The starting design was an antibody Fv modelled against a dinitrogenase iron-molybdenum cofactor biosynthesis protein from the TACK group. All structures and binding outcomes described here were computed, not measured.

Target sequence: MRVAIPSYSPGGLDAQVFPHFGRCEVFTIVDIEDGEIRGVDVVPNRSFHFGGALSPAEMLVNLGVKCILSMGLGRRALAILQEYGIKAYITTASSVREAIREFVSGTLKPMSMDEACPGRHHVGHEHEHHW

Starting design: VH: QVQLQQSGPEDVKPGASVKISCKASGYSSSKGFLLRNWVKQSPGKGLEWLAHISRLGNTAYNPSLKSRATLTVDKSSSTVYLELRSLTSEDSSVYYCARMEIINPAFVIDYWGQGTTVTVSS VL: DIVMTQTPSSLPVSLGDQASISCRSSQSLLLRNFYNVLEWYLQKPGQSPKLLIYKASDRFSGVPDRFSGSGSGTDFTLKISRVEAEDLGIYYCFQNLNAPLTFGAGTKLELK

Predicted starting complex, target first:
Amino acid sequence: MRVAIPSYSPGGLDAQVFPHFGRCEVFTIVDIEDGEIRGVDVVPNRSFHFGGALSPAEMLVNLGVKCILSMGLGRRALAILQEYGIKAYITTASSVREAIREFVSGTLKPMSMDEACPGRHHVGHEHEHHW
Amino acid sequence: QVQLQQSGPEDVKPGASVKISCKASGYSSSKGFLLRNWVKQSPGKGLEWLAHISRLGNTAYNPSLKSRATLTVDKSSSTVYLELRSLTSEDSSVYYCARMEIINPAFVIDYWGQGTTVTVSS
Amino acid sequence: DIVMTQTPSSLPVSLGDQASISCRSSQSLLLRNFYNVLEWYLQKPGQSPKLLIYKASDRFSGVPDRFSGSGSGTDFTLKISRVEAEDLGIYYCFQNLNAPLTFGAGTKLELK
Repeated sequence: MRVAIPSYSPGGLDAQVFPHFGRCEVFTIVDIEDGEIRGVDVVPNRSFHFGGALSPAEMLVNLGVKCILSMGLGRRALAILQEYGIKAYITTASSVREAIREFVSGTLKPMSMDEACPGRHHVGHEHEHHW
Repeated sequence: QVQLQQSGPEDVKPGASVKISCKASGYSSSKGFLLRNWVKQSPGKGLEWLAHISRLGNTAYNPSLKSRATLTVDKSSSTVYLELRSLTSEDSSVYYCARMEIINPAFVIDYWGQGTTVTVSS
Repeated sequence: DIVMTQTPSSLPVSLGDQASISCRSSQSLLLRNFYNVLEWYLQKPGQSPKLLIYKASDRFSGVPDRFSGSGSGTDFTLKISRVEAEDLGIYYCFQNLNAPLTFGAGTKLELK
């Protein structure tokens, strides 16, 4: 199971979770099997927020990501993930390590489209729900 | 054995438009997404990146061409189109379609089409 | 725009020679301390370009080990340890850090 977490630089298990899925500088990529971490990688965000043509969701799909843990996610990004069968979960954890512990414990629910725009931080931006 | 098949050569008059196709065949990624680039090569000159498009239609253009060029994608056929408008003799070139793929974590142009020759003559 | 400057423009060689091609970028290509976003392509006569090197130093699948890339930041080098006839053509460096993506002007590797 490959899991991506938007992270503050430099990323990794001890990094803070970045609050906006698509605007993080890095993603922490965690490979989990049988509830255990098998590998940790950090990849730079090369999406259109950083000069490319890919949406963040498209980038993660191409990296083989199957699950995403995020504080918030736009509806267009969630729609792309759902098209590829990728589950997004809402986390309130402050660190990547804690978010992974929540995920492994089974306490996180998959995000539905109704939940995709829950953050009050996003209310003031016209484009934050679209990619 | 990914293959990029481009449409055939175009001979056109100044002021005309052309629409060049690039179809991907062979195995496609289970990721469901390929980033396609267009690259121009004029006679006696090097390579110039023009634009790229994602499977979902997100684009970036070289500023020199954004007003005369439009990229579109047909997801069902894995075909990308480059439309060039208001052609001049300076647009006479070979136009390559090229796939950009992720070799984690790099984005890399790993396969190129055969090229499409466009000739603009009075 | 990131300007890519290749030298030399033409490199005459004999088969078996070592060849060295330089590429300099107007801005650092090191992506946030991850890797250099620098690629090398070979275009043989009558063919489309083919990838040789990515991340400045990583050989693409099927590329012989006589090809090596080095450098970081703004200065990069492609070396061919023993030139073979199949290596003749035009070499391009390429950055894909920032749009517009840009190529060097090319280096023609040709027989003396």

Residues are numbered sequentially along each chain, not by an antibody scheme; those marked heavy or light belong to the binder, and all others to the target. Heavy CDR-H2 lay against the helix bearing E58, while CDR-H3 reached from N62 and L63 to the strand carrying D41 and V43. The light chain covered V26, V42 and P44 and hydrogen-bonded to R46. Each trial was made from, and compared with, the best design so far, called the parent.

Trial 1 combined heavy F33W, heavy L35M and light L31T. Heavy F33 had grazed E58, heavy L35 had rested on L54, and light L31 had lain against P44 and R46. Predicted binding was greatly reduced, and the parent was kept. The variant could not be placed reliably, so no contacts showed which edit was responsible.

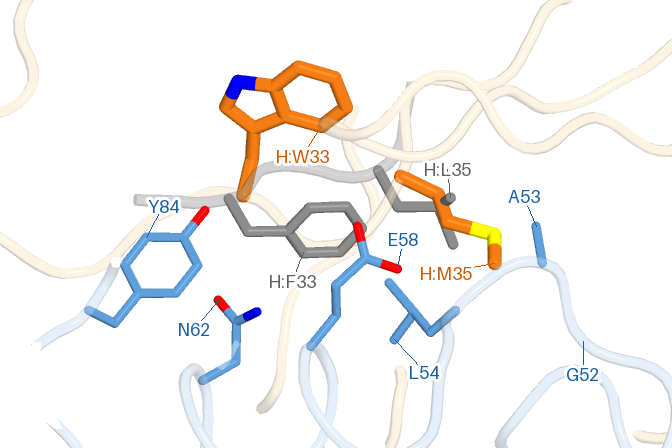
Heavy F33W and L35M, laid onto the parent's pose near L54 and E58, with old side chains gray, new ones orange and target residues blue. Throughout, dashed lines are the polar contacts of just the one model drawn; the text counts only contacts that most of the models share.

Trial 2 made heavy S54V, at a serine hydrogen-bonded to E58, and heavy A60D, at a position without steady contact. The modelled interaction got weaker, and neither edit was retained. The valine lay against A53 and L54, and heavy L35 lost its contact with L54. Removing the hydroxyl that bonded to E58 was a plausible cause, although the added charge may have contributed.

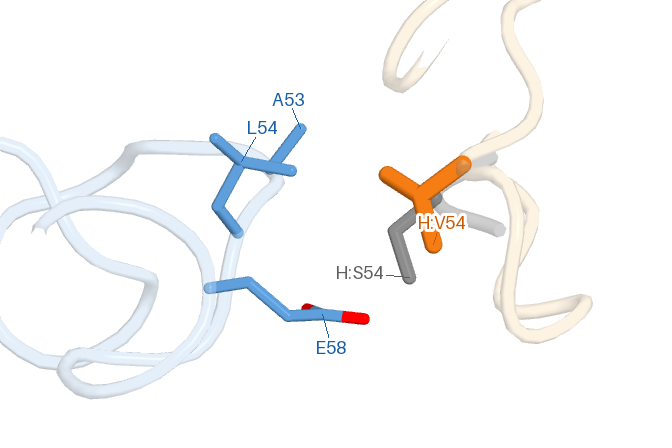
Heavy S54V beside target A53, L54 and E58.

In trial 3, heavy L35I altered the leucine resting on L54, and heavy T59M a residue with no lasting contact. Predicted binding was essentially unchanged, and the parent stayed. The isoleucine touched both A53 and L54, suggesting that a similarly sized hydrophobic residue could do the same job.

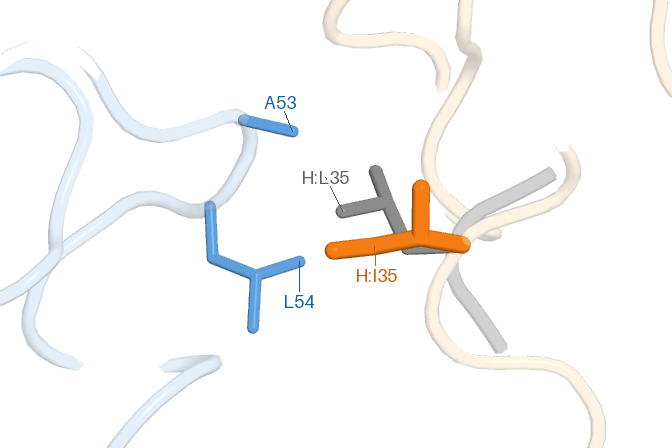
Heavy L35I with target A53 and L54.

Trial 4 was the single edit light R32I, replacing an arginine hydrogen-bonded to the backbone of E25 and N45. Predicted affinity fell sharply, and the edit was discarded. No dependable pose emerged. Isoleucine is shorter, branched and nonpolar, and probably could not replace the arginine's reach to that polar backbone.

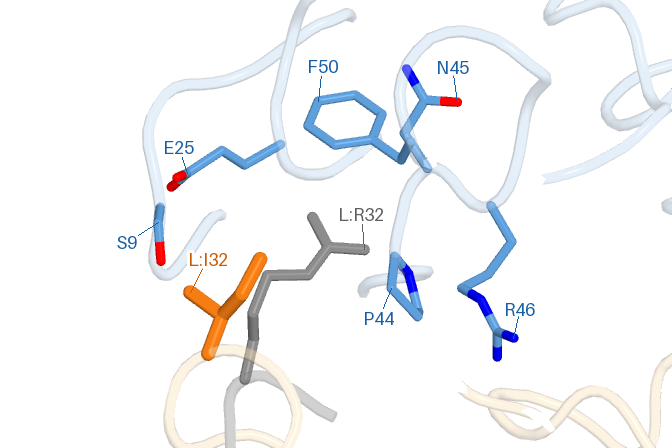
Light R32I near target E25, P44 and N45.

Trial 5 brought together heavy F33Y, L56S and F107V. Heavy F33 had brushed E58, heavy L56 had packed against E58 and I80, and heavy F107 had spanned R46, L54 and M59. Predicted binding was weaker, so the parent remained. The tyrosine grazed N62, while the serine kept I80 and a backbone hydrogen bond to E58, adding a side-chain bond to that glutamate. The valine reached only R46. Lost hydrophobic packing may have outweighed the new bond.

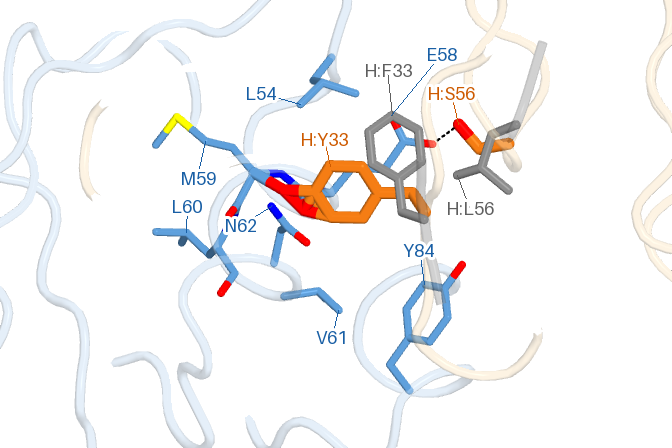
Heavy L56S and F33Y around target E58, N62 and Y84.

Trial 6 paired heavy F33L, at the residue skimming E58, with heavy I102M, at the one lying on N62 and L63. The modelled interaction stayed about the same, and neither was adopted. The leucine settled against E58 and V61, and the methionine preserved both of the isoleucine's contacts. Both sites appeared to tolerate another hydrophobic shape.

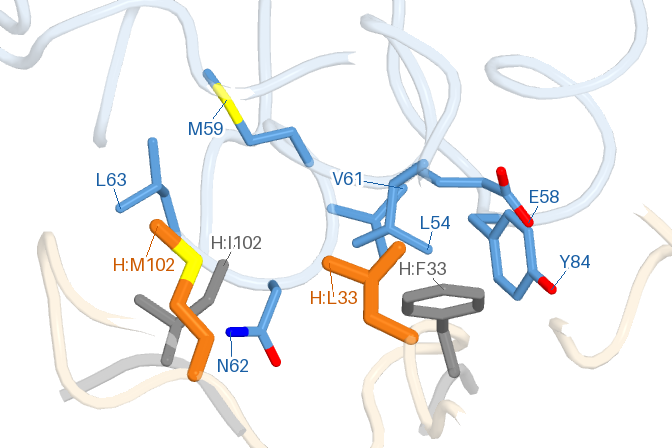
Heavy I102M and F33L with target E58, V61, N62 and L63.

Trial 7 made heavy S54R alone, at the serine that bonded to E58. By the model, this variant was far less likely to bind, and it was set aside. It had no reliable placement. Although arginine can pair with glutamate, it was probably too large for this position.

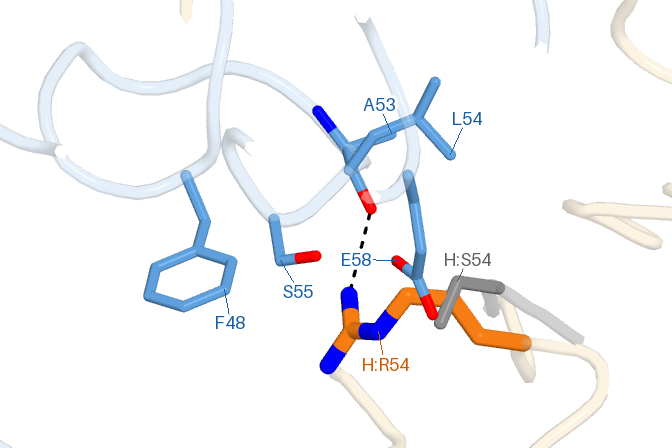
Heavy S54R near target A53, L54 and E58.

Trial 8 combined heavy E101P, where the glutamate had grazed N62, with heavy F107Y, where the ring had met R46, L54 and M59. Predicted affinity held roughly level, leaving the parent in place. The proline made no steady contact, and the tyrosine kept R46 and L54 but not M59. Heavy F33 gained a backbone hydrogen bond to N62 and contact with Y84, so gains and losses may have cancelled.

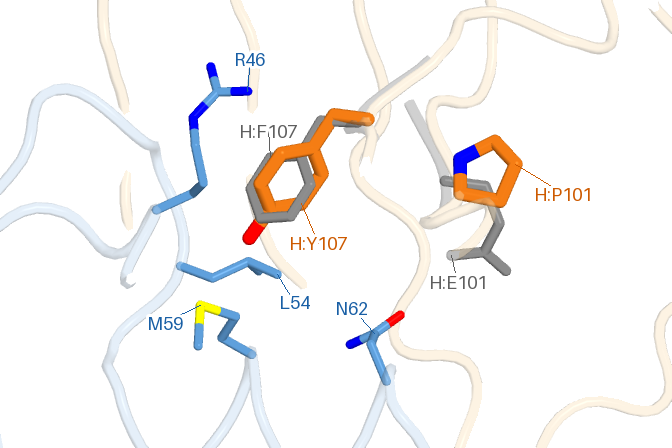
Heavy F107Y and E101P with target R46, L54, M59 and N62.

Trial 9 made light R32Y, at the arginine bonded to the E25 and N45 backbone, and light N98K, at a residue lacking steady contact. Predicted binding was improved, and this variant became the parent. The tyrosine lightly touched E25, P44, F48 and H49, and the lysine brushed H49. Heavy L35 and H52 now packed against F50, and heavy S54 bonded to the A53 backbone, while heavy L35, N104 and P105 lost contact with L54, L63 and V43, respectively. Covering the hydrophobic F50 ring may explain the gain, but neither edit could be credited alone.

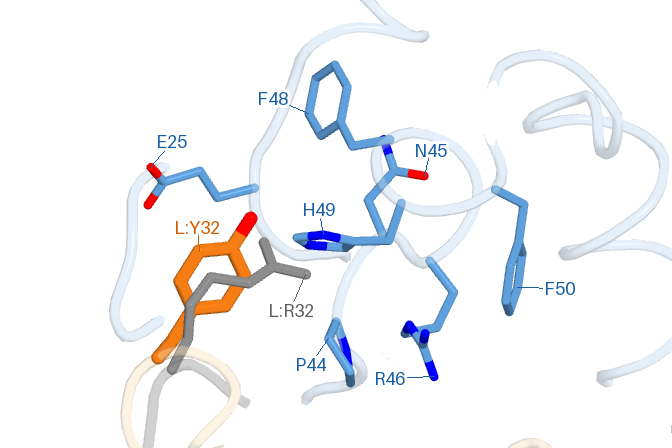
Light R32Y among target E25, P44, F48 and H49.

Trial 10 introduced heavy R55I, light L31Q and light A99Y. The arginine had hydrogen-bonded to Y84, the leucine had lain across P44, R46 and H49, and the alanine had just reached H49 and F50. The modelled interaction got much weaker, and the edits were dropped. Without a trustworthy pose, a lost bond, lost hydrophobic packing and crowding by the tyrosine all remained possible causes.

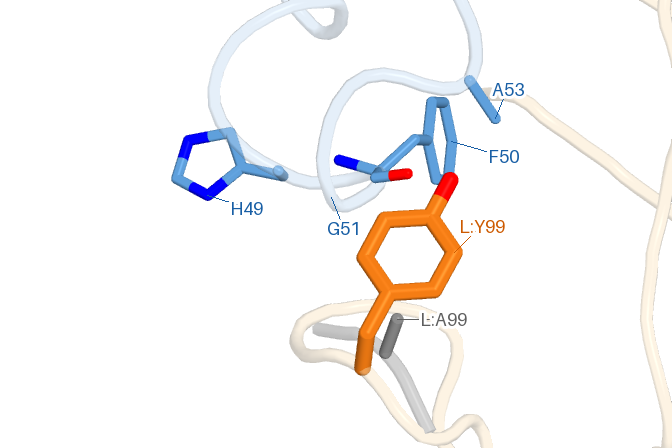
Light A99Y, laid onto the parent's pose beside target H49, F50, G51 and A53.

Trial 11 comprised heavy E101N, heavy F107P and light F34V. The glutamate had skimmed N62, heavy F107 had contacted R46, F50, L54 and M59, and light F34 had covered V26, V42 and P44. Predicted affinity fell, and the parent was retained. The asparagine had no stable contact, the proline kept only R46 and F50, and the valine missed V26. Light Y32 and Y35 gained contacts with S9 and P44, respectively, but heavy S54 lost its bond to A53 and heavy L56 left I80. Removing two aromatic rings together probably left too little hydrophobic coverage.

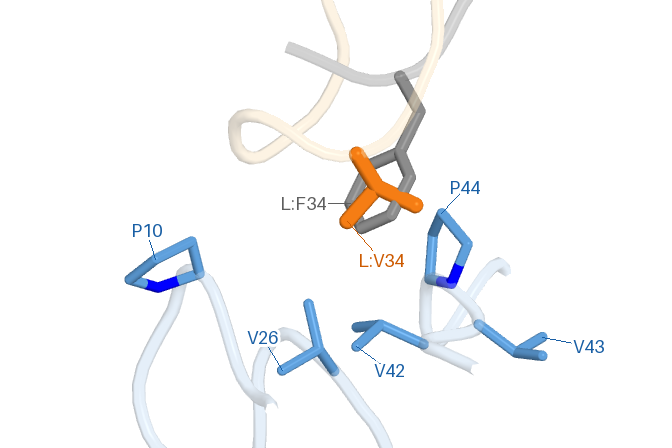
Light F34V beside target V26, V42 and P44.

In trial 12, light Y32H replaced the tyrosine that brushed E25, P44, F48 and H49. Predicted binding was far weaker, so the tyrosine stayed. No convincing pose was found, and such light contacts hardly explained so large a loss. Histidine, like isoleucine, may have lacked the long reach and polar tip shared by arginine and tyrosine.

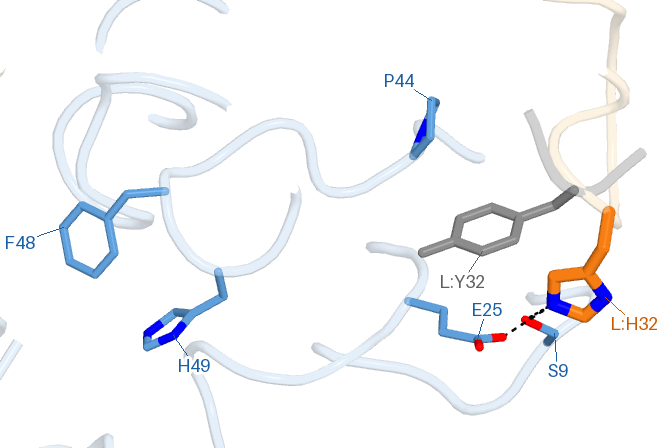
Light Y32H with target E25, P44, F48 and H49.

Trial 13 joined heavy K31G, at a lysine grazing V61 and N62, to light L31V, at the leucine on P44, R46 and H49. Predicted affinity fell steeply, and both were rejected. The pose shifted, with the valine on V42 and P44 and the glycine without steady contact. Contacts appeared at P10, V40 and G52, but heavy L35 and H52 left F50, and heavy S54 lost its bond to A53. The leucine may have helped position the whole interface, though its effect was not isolated.

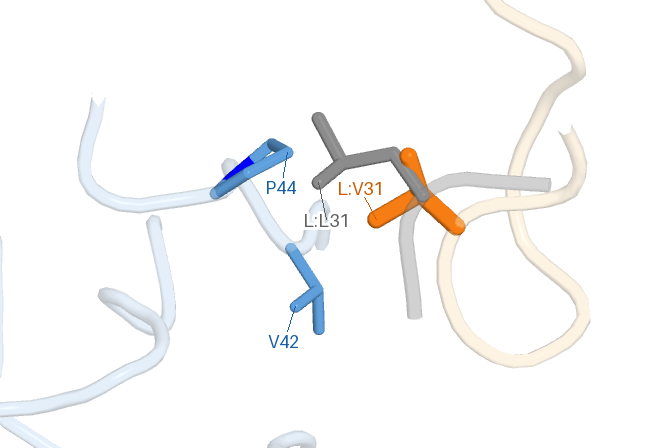
Light L31V near target V42 and P44, with the old binder laid onto the new pose.

Trial 14 made light L97Y, at a CDR-L3 leucine resting on H49. The modelled interaction got stronger, and the edit was carried forward. The new residue formed a backbone hydrogen bond to R46, which probably helped seat the loop against that arginine.

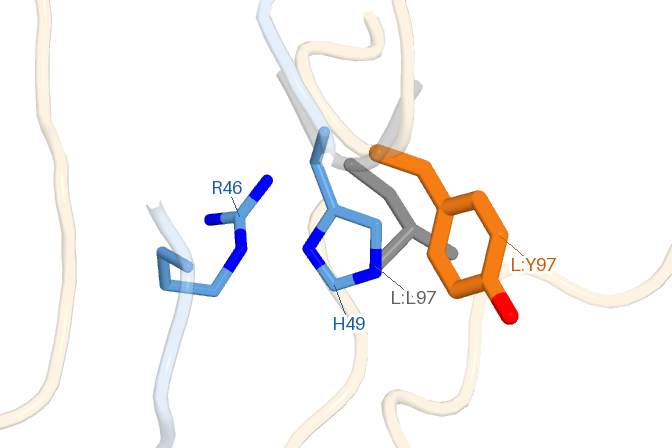
Light L97Y with target R46 and H49.

Trial 15 combined heavy P105K, heavy F107P and light N96S. The proline had only grazed P44, the phenylalanine had lain on R46, F50 and M59, and the asparagine had bonded to R46 through backbone and side chain. Predicted affinity rose, and all three edits entered the parent. The lysine formed a salt bridge with D41, the new proline kept R46 and F50, and the serine kept the backbone bond. Heavy K75 also paired with E83 and light V37 met R46, while light Y32 left E25 and light Y97 lost its bond to R46. The new charge pairs plausibly outweighed these losses.

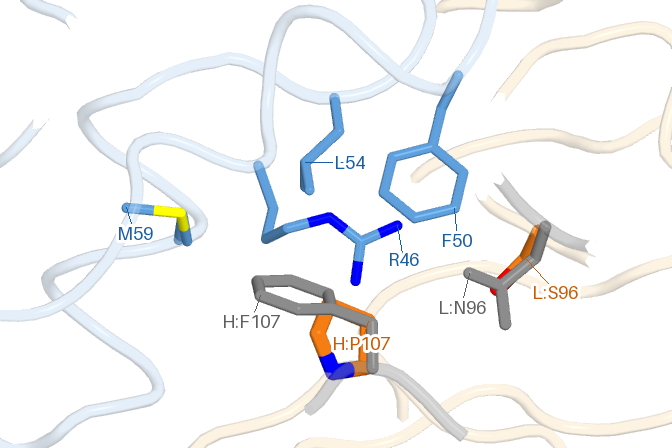
Heavy F107P and light N96S near target R46, F50 and M59.

Trial 16 made heavy H52L, heavy I102T and light Y35N. The histidine had packed against F50 and bonded to its backbone, the isoleucine had covered N62 and L63, and the tyrosine had touched P44 and bonded to R46. Predicted binding was reduced, and the parent stood. The leucine kept only the F50 packing, the threonine kept only L63, and the asparagine made no lasting contact. New contacts elsewhere with V43, P44 and N62 apparently did not make up for the lost hydrogen bonds and packing.

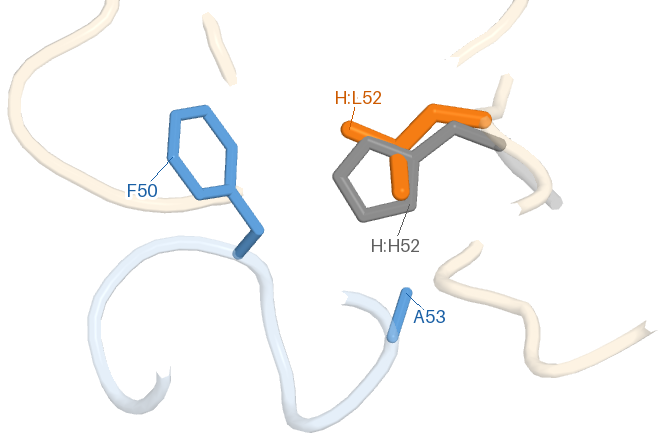
Heavy H52L beside target F50 and A53.

The best design overall came from trial 15 and carried heavy P105K and F107P with light R32Y, N96S, L97Y and N98K. Its predicted binding was far stronger than that of the starting design, and its interface was modelled with confidence.

Final design: VH: QVQLQQSGPEDVKPGASVKISCKASGYSSSKGFLLRNWVKQSPGKGLEWLAHISRLGNTAYNPSLKSRATLTVDKSSSTVYLELRSLTSEDSSVYYCARMEIINKAPVIDYWGQGTTVTVSS VL: DIVMTQTPSSLPVSLGDQASISCRSSQSLLLYNFYNVLEWYLQKPGQSPKLLIYKASDRFSGVPDRFSGSGSGTDFTLKISRVEAEDLGIYYCFQSYKAPLTFGAGTKLELK

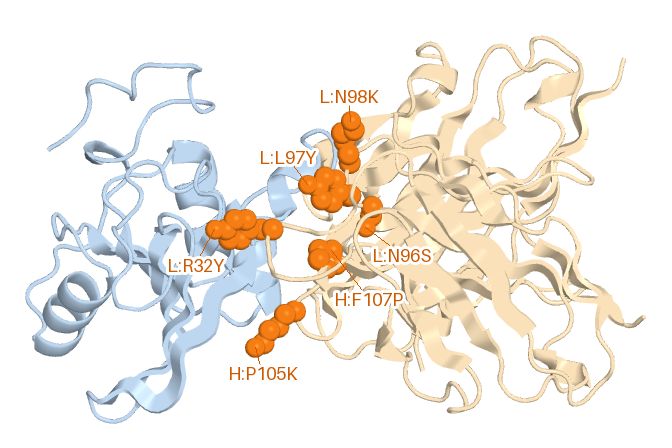
The whole final complex, with the target pale blue, the binder pale orange and side chains that differ from the start as orange spheres.

Against this target, the predictions favored a binder that surrounded R46 and covered the hydrophobic surfaces on either side. That meant leucine at light 31 and phenylalanine at light 34 around P44, hydrogen bonds to R46 from light Y35 and the backbone of light 96, and tyrosine at light 97 beside H49. F50 was enclosed by heavy L35, H52, M100 and P107, and an aromatic ring at heavy 107 was not essential. The predictions also favored a small hydrogen-bonding residue at heavy 54 facing E58, a long, polar-tipped one at light 32 and, less certainly, a positive charge at heavy 105 facing D41.

The edits most clearly disfavored were arginine at heavy 54 and isoleucine or histidine at light 32. Every variant replacing light L31 also had much weaker predicted binding, though each carried other edits. Conservative hydrophobic exchanges at heavy 33, 35 and 102 were sometimes tolerated but brought no predicted gain.